# Reading an antibody interface with an HxlR-type protein

Our starting design was an antibody Fv, modelled against a bacterial HxlR-type helix-turn-helix domain protein. It sat across two neighbouring surfaces, with VH mainly on a helix end and the following loop, and VL along a helix rich in aspartates.

The target sequence: MFVLGAAMNITMQPNEGLAITESDSVHEHAHCRAMGYILDRIADKWTIMAVGALSHGPMRFNEIMRKIGGVSHRMLTLTLRSLEREGLVTRTAFATIPPKVVYDLTDRGRSLLDPLTALSDWAHENRAAMEVDRARYDREQGTPSK

The starting Fv: VH: QVQLQESGPGLVKPSETLSLTCTVSGFSVSDYAWHWVRQAPGKGLEWLGVIYVSRRTGYNTPFTSRLTISVDTSKNQFSLKLSSVTAADTAVYYCARDYLTALDHWGQGTLVTVSS VL: EIVLTQSPDFQSVTPKEKVTITCRASQSVSRNVHWYQQKPDQSPKLLIKHATRLASGIPSRFSGSGSGTDFTLTINSLEAEDAATYYCQQSLRRPGTFGQGTKLEIK

Modelled complex:
């Protein structure tokens, strides 16, 4: 949690009226816990990629797997189950022969496209610079690049 | 760069079918969802429908019985057919690309007049 | 069906002034609102995506704010070329819907 860091950093901001109160500290701890809980559920690679794939409309399992690329059947199964459990994706089975199953984003799932857009734009703007910085770090630390 | 261009007859008789094609360049039509939007003269934008990557479609309620949107991957095109047209269907018709639900690229628009 | 109501319908504005346009949704649409600019005889152009995010190539004088039901497009220092009609659109619930438009004219 970052509460103690904020309190310790006040000395760099004299006379700006920035004071950490007990109420502010409690709010920051509760906010961090809530954020961590949510991030555990949505901030993994395959969850983000599945939501991104489904932003292109409803899809069957194999269509999602092809759109993402590089995801295993097992991993996508677990990912879609988790997304369904959190109310981000619906799974609709049609009474056909053979059965047809279609996945789609819920309204809550589509509301994730806002932060996804922010992350995508940031990644696009920073990818080249990050590659340069990563290479410099690996050379200076002797760490093998992967 | 993505470019979209609508094409089709500018004049359609009442009760006939309006048919338009959007030619896509710079990207594969198979990779995105695609929308049709129209604008009657002097009026605002009216959403007609979308075709998704899976080729499932969604249509605005007033058009569900008359509207068909389809994709031709070999020509990198998607199309609109609106049956049983009336003068109320006179409008400029736009195709547009969906990216993360925003319509980030639009065609130039084509005027279709429905006249007896 | 989600209805978007823009205000005002028309506004006559002076260059360099700050201009504010609002969009109100009939139910919450989170931040799934986009703004488009349409100049006379041109197709619409994406200005703002997801309520606040500037689209590629759009000048920084444009900004957006809001969440839920109330959204605002702001032009901080109006240029003559900004004379156009502006539309909001929601994309949270299908079918996506547009506001009725706000026309800006230069005095």
């Amino acid at each position: 949690m970052f509460v103690l860091g904020a309190a310790m950093n006040i000395t760099m901001q004299p006379n700006e009226g920035l004071a950490i109160t007990e109420s502010d500290s409690v709010h920051e701890h509760a906010h961090c816990r809530a954020m961590g809980y949510i991030l555990d559920r949505i901030a993994d690679k395959w969850t983000i990629m599945a939501v991104g794939a489904l932003s292109h409309g409803p899809m069957r399992f194999n269509e999602i797997m092809r759109k993402i690329g590089g995801v295993s059947h097992r991993m996508l199964t677990l990912t879609l189950r988790s997304l369904e459990r959190e109310g981000l994706v619906t799974r609709t089975a049609f009474a056909t022969i053979p059965p047809k199953v279609v996945y789609d984003l819920t309204d809550r799932g589509r509301s994730l496209l806002d932060p996804l857009t922010a992350l995508s734009d940031w990644a696009h703007e920073n990818r080249a610079a990050m590659e340069v910085d990563r290479a410099r770090y690996d050379r200076e630390q002797g760490t093998p690049s992967k | 760069q993505v470019q979209l261009q609508e094409s089709g007859p500018g004049l359609v008789k009442p009760s006939e079918t309006l048919s338009l094609t959007c030619t896509v360049s710079g990207f594969s039509v198979s990779d995105y969802a695609w929308h049709w939007v129209r604008q009657a003269p002097g009026k605002g934008l009216e959403w007609l429908g979308v075709i998704y990557v899976s080729r499932r479609t969604g249509y605005n309620t007033p058009f569900t019985s008359r509207l068909t949107i389809s994709v031709d991957t070999s020509k990198n095109q998607f199309s609109l057919k609106l049956s049983s047209v009336t003068a109320a269907d006179t409008a400029v018709y736009y195709c547009a690309r969906d990216y993360l639900t925003a319509l980030d690229h639009w065609g130039q628009g084509t005027l279709v007049t429905v006249s007896s | 069906e989600i209805v978007l109501t823009q205000s005002p319908d028309f506004q006559s504005v002076t260059p360099k002034e700050k201009v504010t346009i609002t969009c109100r949704a009939s139910q919450s649409v989170s931040r799934n609102v986009h703004w488009y600019q349409q100049k006379p005889d041109q197709s619409p152009k994406l200005l703002i995506k997801h309520a606040t995010r500037l689209a590629s190539g759009i000048p920084s004088r444009f900004s957006g704010s809001g969440s839920g039901t109330d959204f605002t497009l702001t032009i901080n220092s109006l240029e003559a070329e900004d004379a156009a009609t502006y539309y909001c659109q929601q994309s949270l619930r299908r079918p996506g819907t547009f506001g009725q438009g706000t026309k800006l004219e230069i005095k």

Nothing was tested at the bench, so every structure and every effect on binding here is a computed prediction. Numbering runs sequentially along each chain rather than by an antibody scheme, and antibody residues carry the label VH or VL.

On the heavy side, VH Y32, Y52 and V53 gathered around target H56, and VH Y52 also covered target G57 and P58. On the light side, VL L92 lay against target D107, R110 and S111, while VL H50 and R53 met the same helix around target D114 and T117. VL R94, R93, R53 and K49 formed salt bridges with target D104, D107, D114 and D121, respectively.

Each variant was compared with the best design so far, which we will call the template. At first, that was the starting Fv.

## 1. VH D31H and VH Y99T

Together, VH D31H and VH Y99T were predicted to impair binding severely. In the template, VH D31 in CDR-H1 made backbone hydrogen bonds with target H56 and K67, while VH Y99 in CDR-H3 only grazed target S120. The variant could not be placed reliably, leaving its contacts unknown. Losing a negative charge near a lysine may have mattered, as may losing an aromatic ring, but we cannot separate the two.

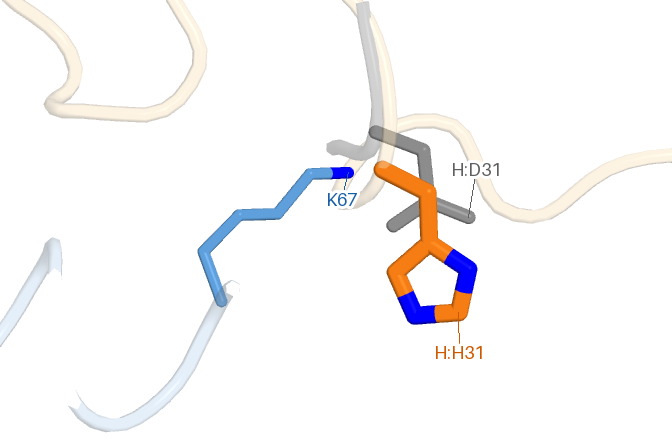
VH D31H beside target K67, with the old side chain gray, the new one orange and the target blue, as in all the close-ups. Here and below, any dashes link polar atoms that lie close in one sampled model; the text follows the consensus of the predictions, so the two can differ.

## 2. VH Y52T and VL R94N

Pairing VH Y52T with VL R94N was predicted to impair binding greatly. The CDR-H2 tyrosine had rested on target H56, G57 and P58, and the CDR-L3 arginine had paired with target D104, despite lying near the like charge of target R110. No dependable pose emerged. Threonine lacks the broad ring and asparagine lacks the charge, so either replacement could have been costly.

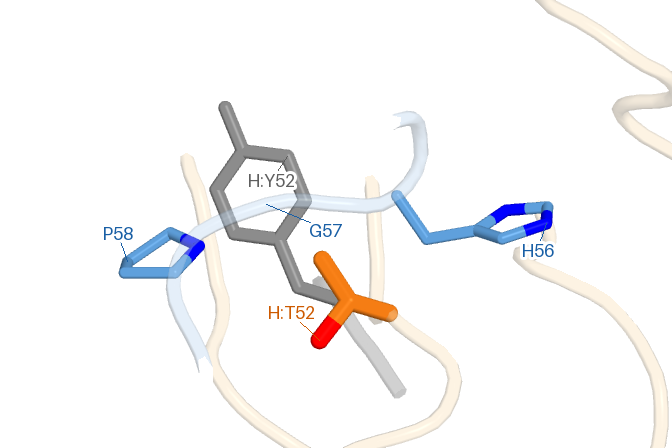
VH Y52T with target H56, G57 and P58.

## 3. VH Y52F and VL L92F

With VH Y52F and VL L92F, predicted binding was essentially unchanged, and the template stayed. VH F52 covered target H56, G57 and P58 just as tyrosine had, suggesting that the ring mattered more than its hydroxyl. In CDR-L3, VL F92 kept the packing against target D107 and the backbone hydrogen bond to target R110, but lost leucine's packing against target R110 and S111.

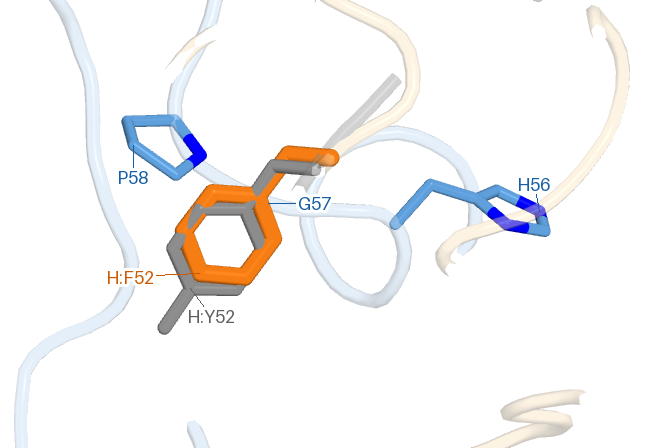
VH Y52F beside target H56, G57 and P58.

## 4. VL H50L and VL R53H

The CDR-L2 replacements VL H50L and VL R53H were predicted to impair binding. VL H50 had nestled against target L113, D114 and T117, hydrogen bonding to the threonine. VL R53 had lain along target D114, T117 and A118, holding the aspartate through a salt bridge and a hydrogen bond to its backbone. The new pose was uncertain, but leucine's side chain cannot hydrogen bond, and a short, mostly neutral histidine is probably a poor substitute for arginine.

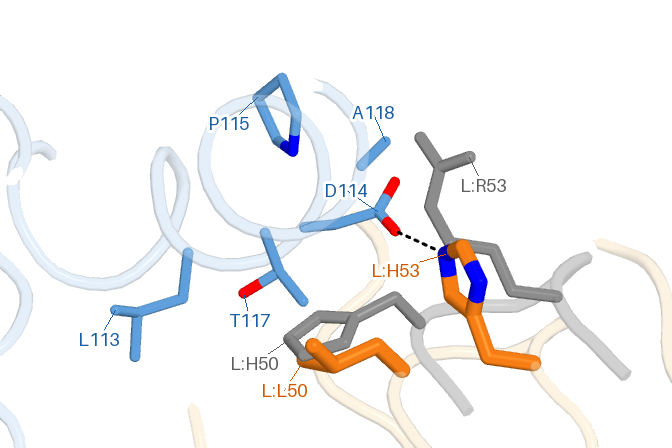
VL H50L and VL R53H with target L113, D114, P115, T117 and A118.

## 5. VL H50L and VL R53Y

When VL H50L came with VL R53Y, the pair was predicted to impair binding severely. Again, there was no trustworthy pose to inspect. Tyrosine offers bulk and a hydroxyl, but no charge to pair with target D114. Because this variant and the previous one shared VL H50L, neither tells us how much of the loss belonged to the arginine.

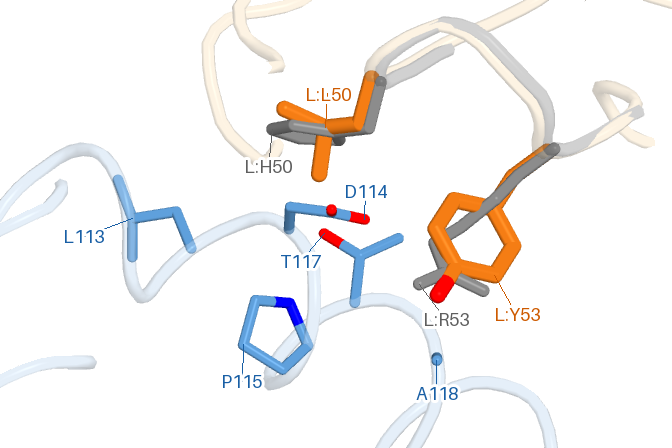
VL H50L and VL R53Y laid onto the template's pose, with target L113, D114, P115, T117 and A118.

## 6. VH Y52N and VL N32Y

The combination of VH Y52N and VL N32Y was predicted to impair binding sharply. It removed the ring from target H56, G57 and P58, along with the CDR-L1 asparagine that had hydrogen bonded to the backbone of target R110. With the variant's placement unresolved, lost packing in VH and crowding by the new tyrosine in VL both remained possible explanations.

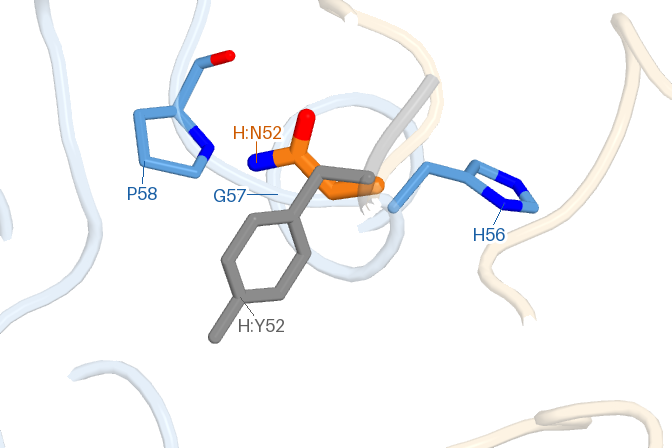
VH Y52N laid onto the template's pose, beside target H56, G57 and P58.

## 7. VH Y52R and VL R31S

Next came VH Y52R with VL R31S, which were predicted to impair binding greatly. No reliable pose was found. A flexible, charged arginine may fit the target's glycine-proline loop less well than a flat ring, while serine in CDR-L1 would probably give up the packing of VL R31 against target D114. Every variant without a ring at VH 52 had fared badly, although each carried a second replacement.

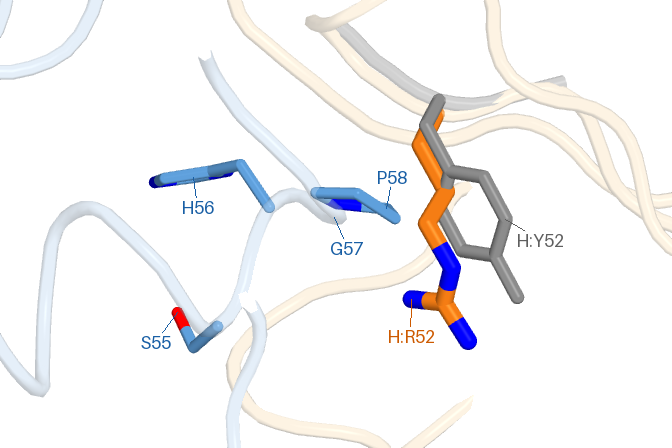
VH Y52R laid onto the template's pose, with target S55, H56, G57 and P58.

## 8. VL L92V

On its own, VL L92V was predicted to impair binding severely. Leucine had fitted against target D107, R110 and S111, with a backbone hydrogen bond to that arginine, whereas the valine variant had no clear placement. Valine is shorter and branches next to the backbone. Since phenylalanine had been tolerated in variant 3, the position seemed to need reach as well as hydrophobic character.

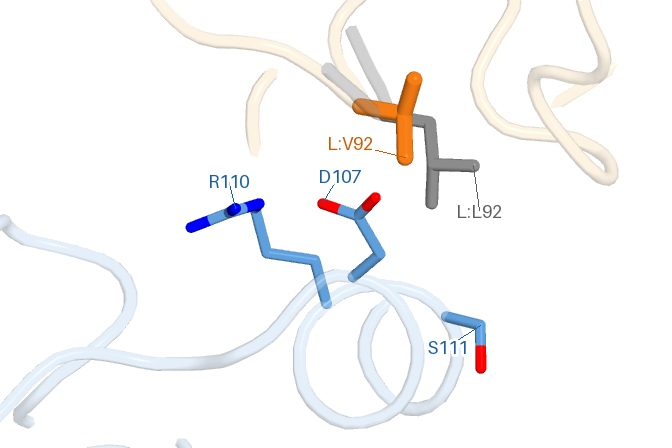
VL L92V with target D107, R110 and S111.

## 9. VL N32L

The single replacement VL N32L was predicted to improve binding, and it entered the template. Asparagine's hydrogen bond to the backbone of target R110 gave way to leucine's packing against target R110 and S111. Arginine has a hydrocarbon stem that a nonpolar neighbour can lean on. That contact may have been worth more than a hydrogen bond whose partners first had to shed water.

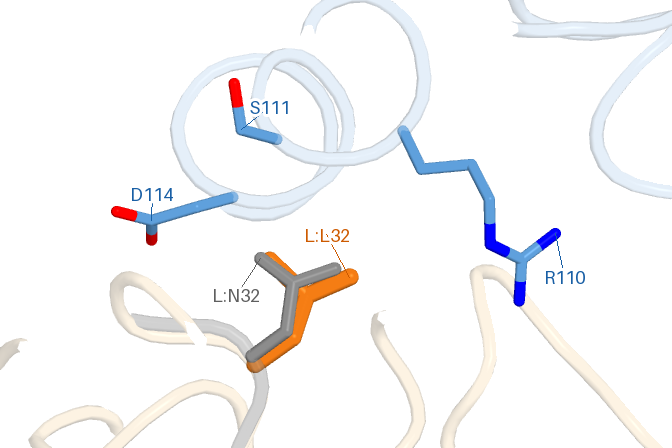
VL N32L with target R110, S111 and D114.

## 10. VL S91G

VL S91G left predicted binding about where it was, so this variant was not kept. The CDR-L3 serine had only brushed target R110, while glycine made a backbone hydrogen bond to it. Elsewhere, the backbone hydrogen bond between VH D31 and target H56 disappeared, and the gain and loss may have cancelled.

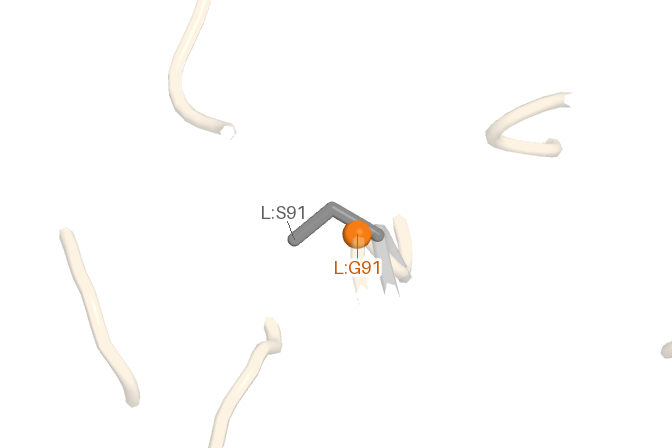
VL S91G, with no target residue near enough to be drawn.

## 11. VH T101G and VL S91G

Made together, VH T101G and VL S91G were predicted to improve binding, and both were carried forward. VL G91 again formed its backbone hydrogen bond to target R110. In CDR-H3, VH T101 had skimmed target L113, and glycine made only faint contact with target R110 and L113. VL L92 lost its packing against target S111.

Because VL S91G alone had been neutral, the gain pointed to VH T101G, either by itself or in cooperation with it. Removing side chains may have let the loops settle around target R110.

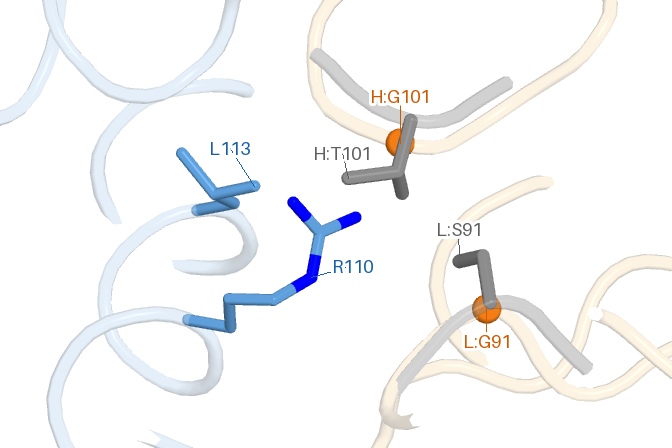
VH T101G and VL S91G with target R110 and L113.

## 12. VL V33L

Predicted binding was much the same after VL V33L, and the template kept its valine. Neither side chain at this CDR-L1 position made lasting contact with the target. Although it came directly after VL L32, it apparently played little direct part in the interface.

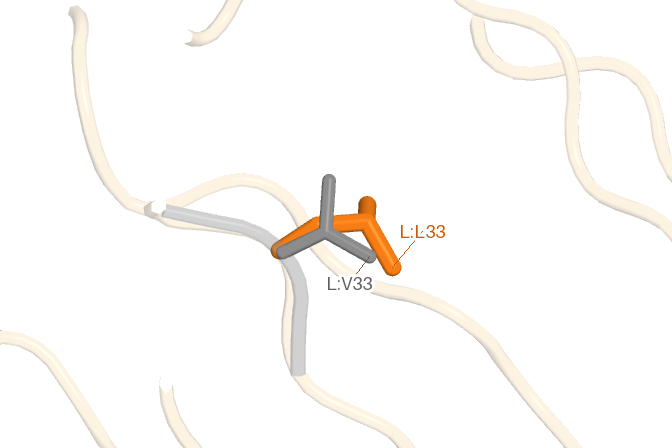
VL V33L, with no target residue close enough to show.

## 13. VH G58Y and VL G96P

VH G58Y and VL G96P were jointly predicted to improve binding, and both joined the template. Neither position, in CDR-H2 and CDR-L3 respectively, touched the target consistently before or after, and VH R56 lost its packing against target P58. The contacts therefore did not explain the gain. Replacing flexible glycines might have steadied the loops, but neither replacement can be given the credit alone.

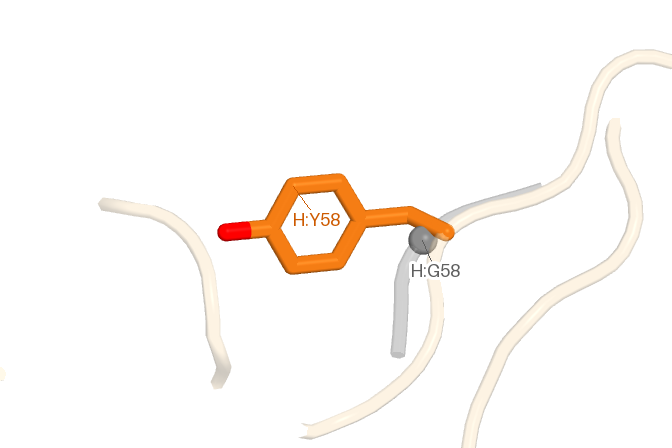
VH G58Y, with no target residue within drawing range.

## 14. VH Y32S and VL L92N

The pair VH Y32S and VL L92N was predicted to impair binding greatly. In CDR-H1, tyrosine had pressed against target H56, which serine scarcely reached. VL N92 only grazed target D107, R110 and S111, losing both leucine's packing and the backbone hydrogen bond. Contact thinned on both halves of the interface, and either loss could have contributed.

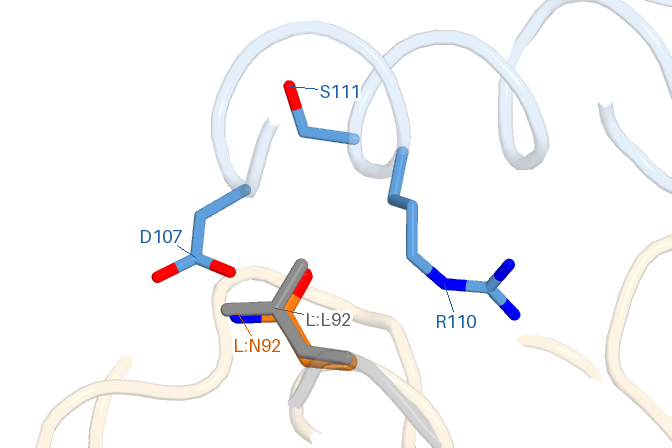
VL L92N with target D107, R110 and S111.

## 15. VH L100N

In CDR-H3, VH L100N was predicted to impair binding. Leucine had rested on target T117, whereas asparagine hydrogen bonded to target S55 and T117 and leaned on target L113. However, VH Y99 lost the hydrogen bond to target S120 that it made in this template. Packing also disappeared between VL L32 and target R110, and between VL K49 and target T117. The new polar contacts apparently did not repay the disturbance around them.

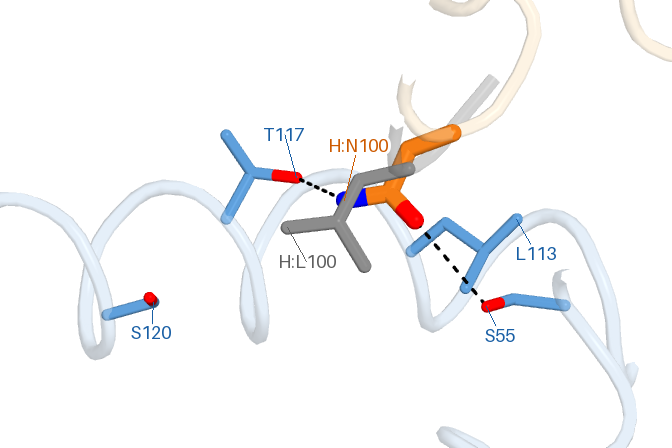
VH L100N with target S55, L113, T117 and S120.

## 16. VH L100I

At the same position, VH L100I was predicted to impair binding severely. Isoleucine lay against target L113 instead of T117. VH Y99 lost its hydrogen bond to target S120, and VH R56 lost one to the backbone of target P58. VL L92 regained contact with target S111, but VL R94 came close to the like charge of target R110. Merely moving a branch in the side chain seemed to shift the fit across the interface.

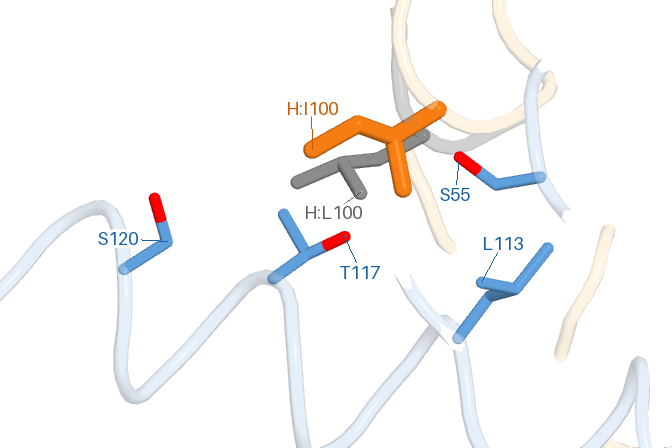
VH L100I beside target S55, L113, T117 and S120.

## What this target wants from a binder

The best design overall was variant 13, carrying VH G58Y and T101G with VL N32L, S91G and G96P. Together, these replacements were predicted to improve binding greatly over the start, and the interface was modelled with confidence.

Its sequence: VH: QVQLQESGPGLVKPSETLSLTCTVSGFSVSDYAWHWVRQAPGKGLEWLGVIYVSRRTYYNTPFTSRLTISVDTSKNQFSLKLSSVTAADTAVYYCARDYLGALDHWGQGTLVTVSS VL: EIVLTQSPDFQSVTPKEKVTITCRASQSVSRLVHWYQQKPDQSPKLLIKHATRLASGIPSRFSGSGSGTDFTLTINSLEAEDAATYYCQQGLRRPPTFGQGTKLEIK

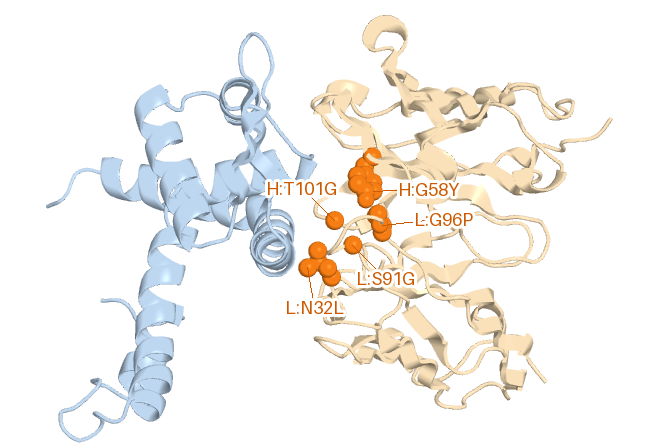
The final complex, with the target pale blue, the Fv pale orange and the side chains that differ from the start as orange spheres.

Around target H56 to P58, the predictions favored aromatic cover, with tyrosine or phenylalanine at VH 52 and tyrosine at VH 32, though that evidence came from paired replacements. VH D31, V53, S54 and R56 added hydrogen bonds involving backbone atoms.

Along the target helix, they favored nonpolar side chains of the right shape: leucine at VL 32 and VL 92 around target R110, and leucine at VH 100 against target T117. Phenylalanine also appeared acceptable at VL 92, and VL H50 supplied both packing and a hydrogen bond. Positive charges met the target's acids, with VL R31 and R53 at target D114, VL R93 at target D107, VL R94 at target D104, VL K49 at target D121 and VH R56 at target E63. Behind these contacts, the predictions favored glycines together at VH 101 and VL 91, and VH Y58 together with VL P96.

They argued against valine at VL 92 and against isoleucine or asparagine at VH 100. Less directly, they warned against removing the rings near target H56 or stripping histidine and arginines from the VL contact surface. In these models, neither a similar-looking side chain nor an added hydrogen bond guaranteed a good fit.